Design review of a minibinder against an outer-membrane lipoprotein carrier protein

The target is the outer-membrane lipoprotein carrier protein of Anaerobiospirillum thomasii.

Target sequence: MCRLWLLMMIFVSCLTHASVNDDLYKALSMQKAFSADFSQQVTDSKHKIIATSKGSVAFDRLTPGFLMHTTDPDESVIMYKKDGIYFYDAFLNQLTISPVQAFFNSPFALILISDKKELDDYSIKYKDGSYTLIPKKKNADIKSFSLRFDDNVLKQVQAHMTSDDISIYDFINIKDSVDISALDYAFPDDAEIADDR

Starting binder sequence: MMTEEEEEELLEPFSGVLEEVLERMRPFRSEFPVAEYFQYASYLVSEALAKSDLSEAEQRAAKRVLLRELRRELRERRRRRRRRRR

All structures and binding effects described here are computed predictions, not experimental findings.

Round 1 tries Arg75Glu, which is predicted to leave binding about as tight as in the starting design, the first baseline. In the binder's third helix, Arg75 lies against target Ala194 and forms a salt bridge with Asp196. Glutamate instead hydrogen-bonds to target Gln94 and Thr96, apparently an even trade. The change is dropped.

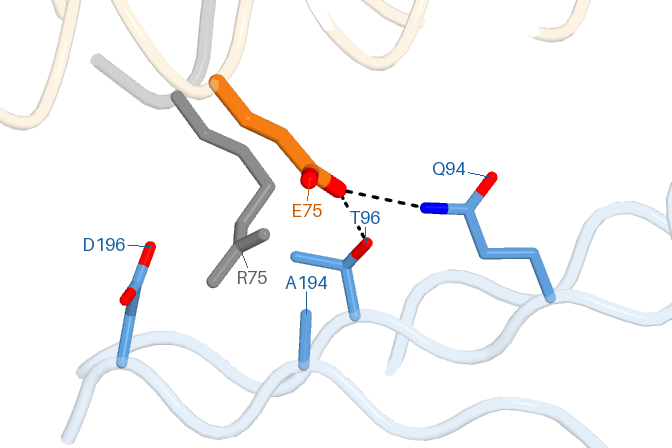
Arg75Glu, with the old side chain in gray, the new in orange, and target Gln94, Thr96, Ala194 and Asp196 in blue. Each close-up shows one of several predicted models, with close polar atoms joined by dashes; the text counts only contacts that most of the models share.

Round 2 tests Leu67Arg, and the computed verdict is neutral. Arginine keeps this third-helix position against target Phe91 and Leu92 and adds salt bridges to Asp74 and Asp89. Binder Gln39 and Arg68 lose polar contacts, which may cancel the benefit. Leu67 stays.

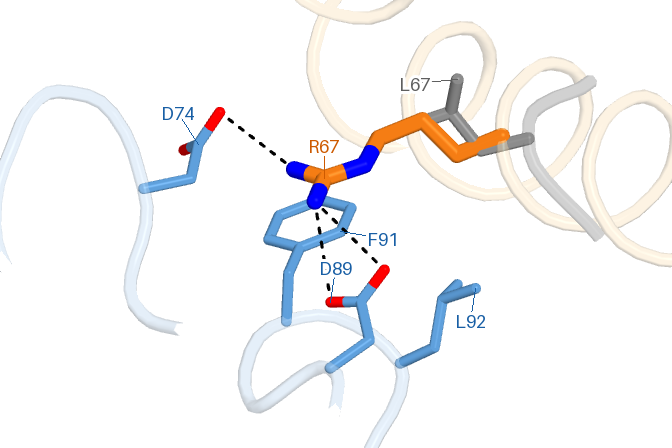
Leu67Arg beside target Asp74, Asp89, Phe91 and Leu92.

In the Ser42Ile variant of round 3, the binder's modelled hold is essentially unchanged. Serine in the second helix hydrogen-bonds to target Asp74, whereas isoleucine only rests against it, so that bond seems dispensable. The baseline stands.

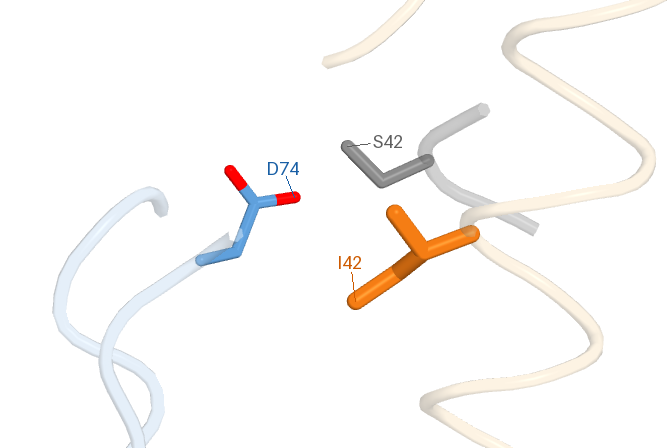
Ser42Ile beside target Asp74.

According to the prediction, round 4's Glu36Arg + Leu67Tyr binds worse than the baseline. Binder position 36, in the second helix, moves from target Tyr169 to Val42 and Met161. Binder Tyr67 keeps leucine's partners and adds a hydrogen bond to target Asp74. Meanwhile, binder Tyr37 loses target Met161, Ser163 and Asp165. Arginine may displace its neighbor, but neither change is tested alone, and both are dropped.

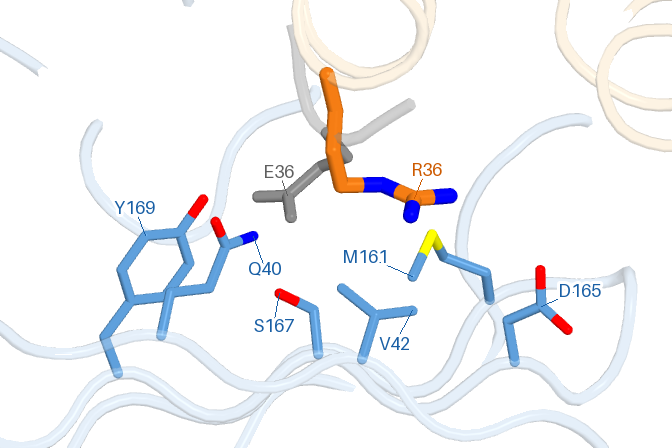
Glu36Arg among target Gln40, Val42, Met161, Asp165, Ser167 and Tyr169.

In round 5, Arg71Leu is predicted to leave the binder binding more tightly. This third-helix arginine lies against target Phe87 and Leu92 and pairs with Asp89, and leucine keeps only the Leu92 contact. A compact nonpolar side chain may suit this largely hydrophobic patch better than a charge that must shed water. Elsewhere, binder Arg64 reaches target Leu92, and binder Arg82 replaces Arg75 in pairing with target Asp196. Arg71Leu enters the baseline.

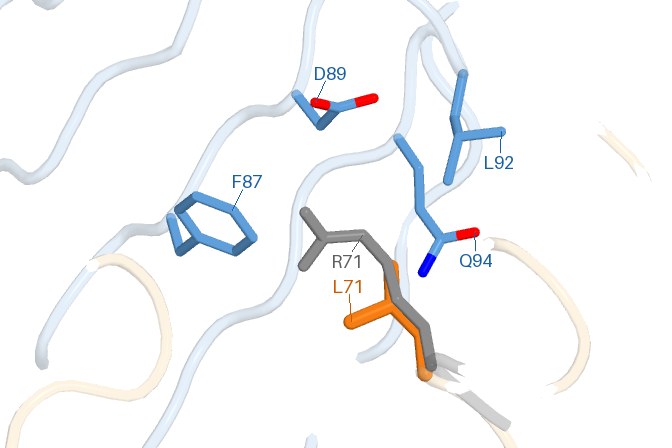
Arg71Leu beside target Phe87, Asp89, Leu92 and Gln94.

Round 6 tests Tyr37Leu + Arg78Ile, with a neutral computed verdict. Binder position 37 leaves target Met161 and only grazes Ile50 and Asp165. In the third helix, isoleucine gives up Arg78's salt bridge to target Asp196, but binder Arg75 regains its own, perhaps compensating. Neither change is kept.

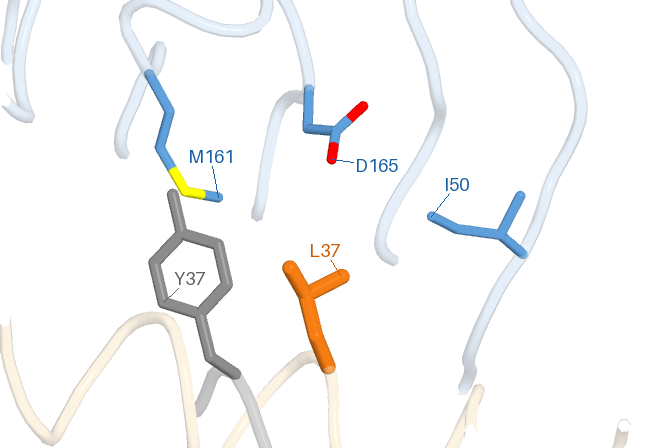
Tyr37Leu with target Ile50, Met161 and Asp165.

In round 7's Glu31Leu variant, the predicted hold is about the same. At the start of the binder's second helix, glutamate only brushes target Ala102, and leucine sits just as lightly by Ser98 and Ala102. The added nonpolar surface seems to find little to cover, and Glu31 stays.

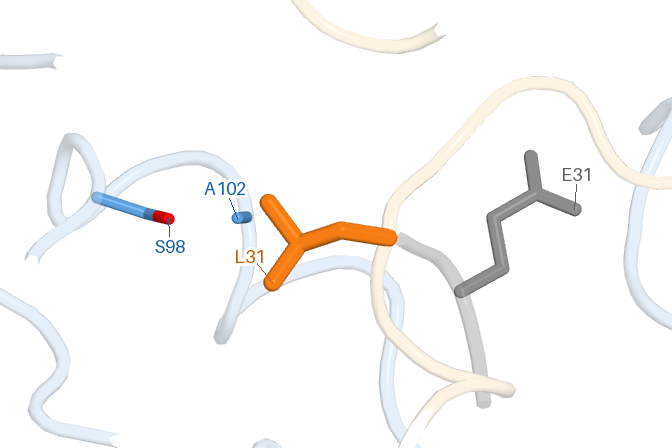
Glu31Leu near target Ser98 and Ala102, with the old binder laid onto the new pose.

According to the prediction, Tyr37Leu alone, in round 8, binds much like the baseline. Tyrosine rests on target Met161, while leucine finds no lasting partner. As in round 6, the aromatic ring appears unnecessary, but the change is not adopted.

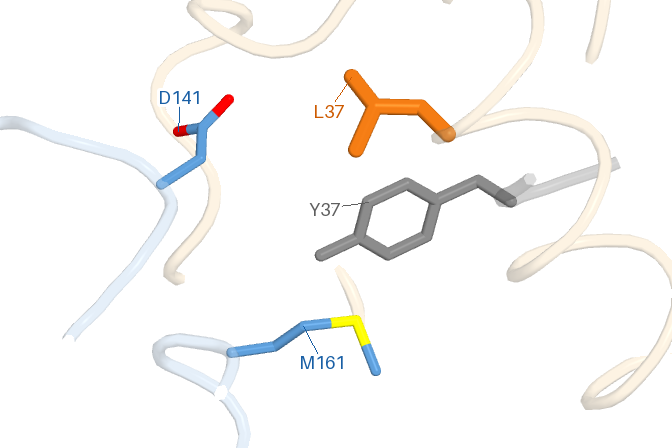
Tyr37Leu with target Asp141 and Met161.

Round 9's Arg24Gln + Glu31Gln is expected to leave binding about as tight. Arg24, in the binder's first helix, forms a salt bridge with target Asp165, and binder Glu31 skims target Ala102. Neither glutamine engages the target consistently, suggesting that both contacts contribute little here. The baseline is retained.

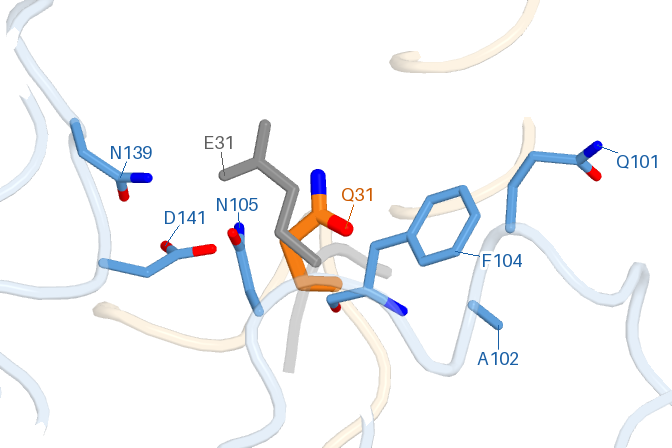
Glu31Gln with target Gln101, Ala102, Phe104, Asn105, Asn139 and Asp141.

Round 10 tests Arg24His + Ser30Asn, and the computed verdict is a loss. Histidine reduces the salt bridge with target Asp165 to a glancing contact. In the loop between the binder's first two helices, Ser30 lies against target Ala102; asparagine keeps that contact, reaches Asn105 and hydrogen-bonds to Asp141. These contacts do not readily explain the loss. Both changes are dropped.

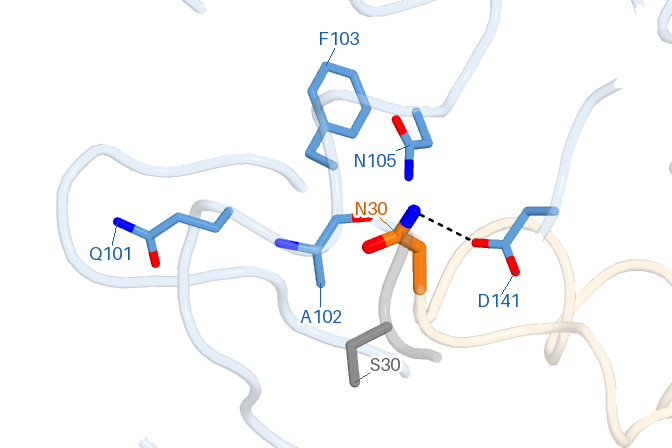
Ser30Asn among target Gln101, Ala102, Phe103, Asn105 and Asp141.

With Arg24His alone, in round 11, the modelled hold is effectively unchanged. Histidine replaces the salt bridge to target Asp165 with a hydrogen bond. This tolerance points to Ser30Asn, by itself or in combination, as the source of the previous loss. Arg24 stays.

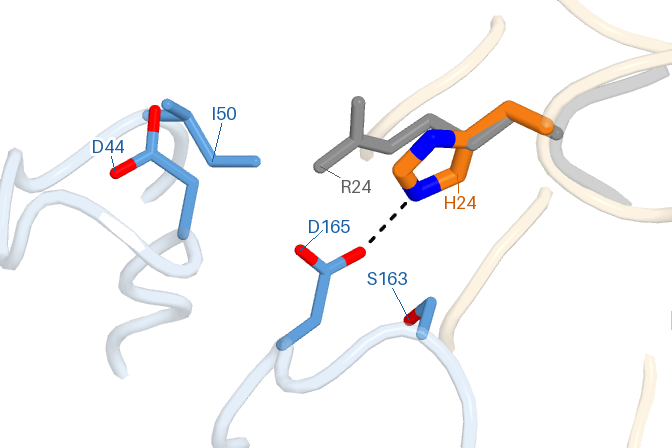
Arg24His with target Asp44, Ile50, Ser163 and Asp165.

According to the prediction, round 12's Phe32Ile + Arg75Gln binds better than the baseline. In the binder's second helix, Phe32 lies on target loop residues Ser106 and Pro107, whereas isoleucine settles against Phe66, Phe103 and Phe108. The smaller, branched side chain may fit this aromatic cluster more easily. Binder Gln75 loses arginine's contact with target Ala194 but stays against Thr96 and adds a hydrogen bond to it.

Elsewhere, binder Ser30 bonds to the backbone of target Asn105, and binder Pro33 and Leu71 reach target Met161 and Phe87, respectively. Neither change can be credited alone, and both enter the baseline.

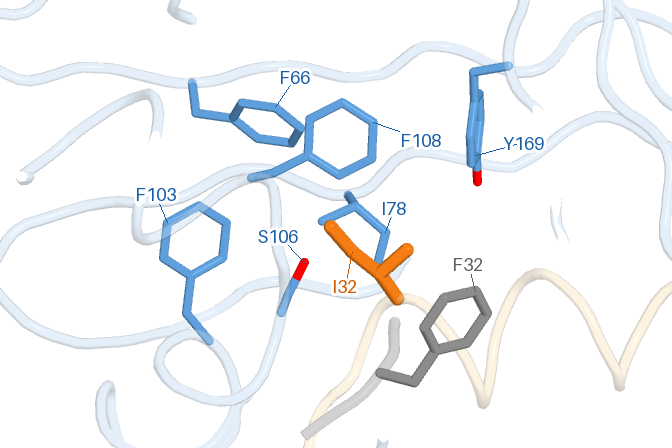
Phe32Ile among target Phe66, Ile78, Phe103, Ser106, Phe108 and Tyr169, with the old binder laid onto the new pose.

In round 13, Pro33Thr is predicted to leave binding about as tight. Threonine keeps this second-helix position against target Met161 and adds a hydrogen bond to Asp141. Binder Ser30 loses bonds to target Asn105 and Asp141, possibly offsetting the addition. Pro33 stays.

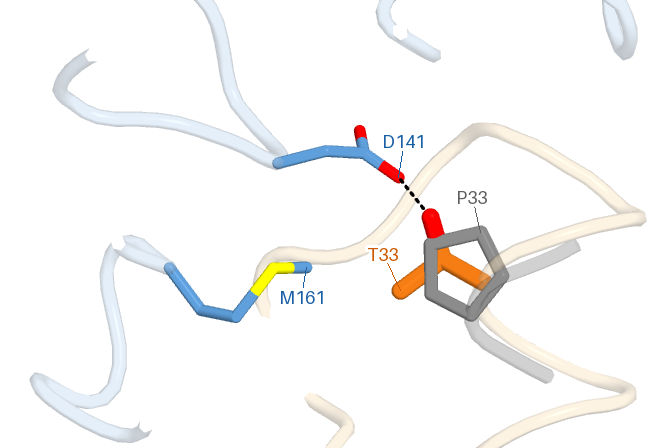
Pro33Thr beside target Asp141 and Met161.

Round 14 tests Ser30Asn + Ile32Phe, and the computed verdict is a large loss. Asparagine still bonds to target Asp141 but lacks serine's hydrogen bonds to the backbone of Asn105 and Ser106. Phenylalanine keeps target Phe66 and Phe108 but exchanges Phe103 for Ile78 and Ser106. Binder Glu31, Pro33 and Leu71 also lose contacts. Extra bulk may keep this segment from seating closely, consistent with rounds 10 and 12, though each change's share is unknown. Both are dropped.

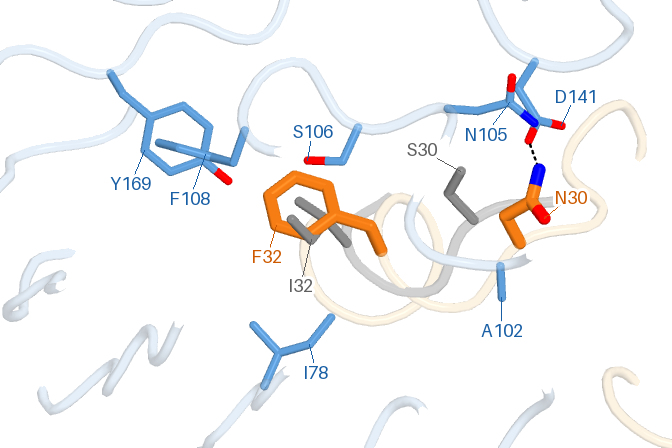
Ser30Asn + Ile32Phe among target Ile78, Ala102, Asn105, Ser106, Phe108, Asp141 and Tyr169.

In round 15's Phe28Arg variant, the predicted hold is far weaker. Phenylalanine in the binder's loop rests against target Asp141 and Met161, while arginine hardly reaches Asp141 despite their opposite charges. The binder shifts on the target, and its Ser30 and Glu31 lose contacts. The ring likely anchors the loop through nonpolar packing that a flexible, charged side chain cannot replace. Phe28 stays.

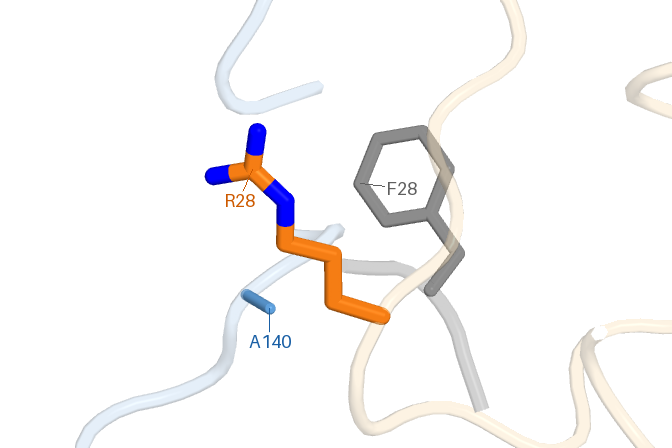
Phe28Arg near target Ala140, with the old binder laid onto the new pose.

According to the prediction, round 16's Ala35Gln binds about as well as the baseline. Glutamine keeps this second-helix position against target Ile78 and Phe87 and adds hydrogen bonds to Thr70 and Ser76. Binder Ile32 trades target Phe103 for Met68, and binder Pro33 and Gln39 lose packing, which may balance the new bonds. The change is not kept.

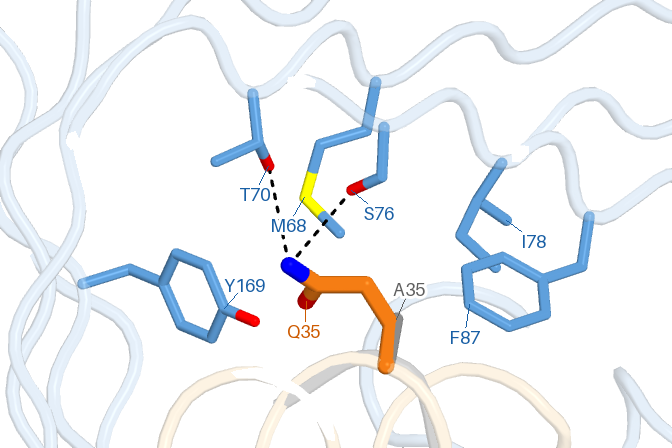
Ala35Gln among target Met68, Thr70, Ser76, Ile78, Phe87 and Tyr169.

The best design carries Phe32Ile + Arg71Leu + Arg75Gln. It is predicted to bind far better than the starting design, and its interface is modelled with confidence.

Final binder sequence: MMTEEEEEELLEPFSGVLEEVLERMRPFRSEIPVAEYFQYASYLVSEALAKSDLSEAEQRAAKRVLLRELLRELQERRRRRRRRRR

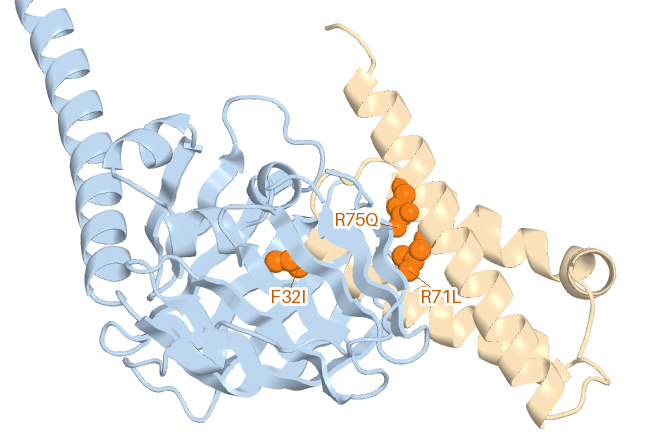
The final complex, with the target in pale blue, the binder in pale orange and side chains that differ from the start as orange spheres.

The predictions favor a binder whose loop and second helix fit closely into the target's nonpolar surface. That means phenylalanine at binder position 28 against target Met161, a small serine at 30 bonding to the target backbone at Asn105 and Ser106, and isoleucine at 32 among target Phe66, Phe103 and Phe108. On the third helix, they favor nonpolar leucine at 71 near target Phe87 and neutral, polar glutamine at 75 against target Thr96. The support for binder Ser30, Ile32 and Gln75 rests on paired changes.

The predictions argue against arginine at binder positions 28 and 71, added bulk at 30 and 32 together, and Glu36Arg + Leu67Tyr. Binder positions 24, 37, 42 and 78 tolerate the replacements tried, as does 31, though it is tested only before it becomes closely engaged with the target. New polar contacts from binder positions 33, 35 and 67 bring no predicted gain and come with losses elsewhere, so an added bond is best judged together with what the rest of the interface gives up.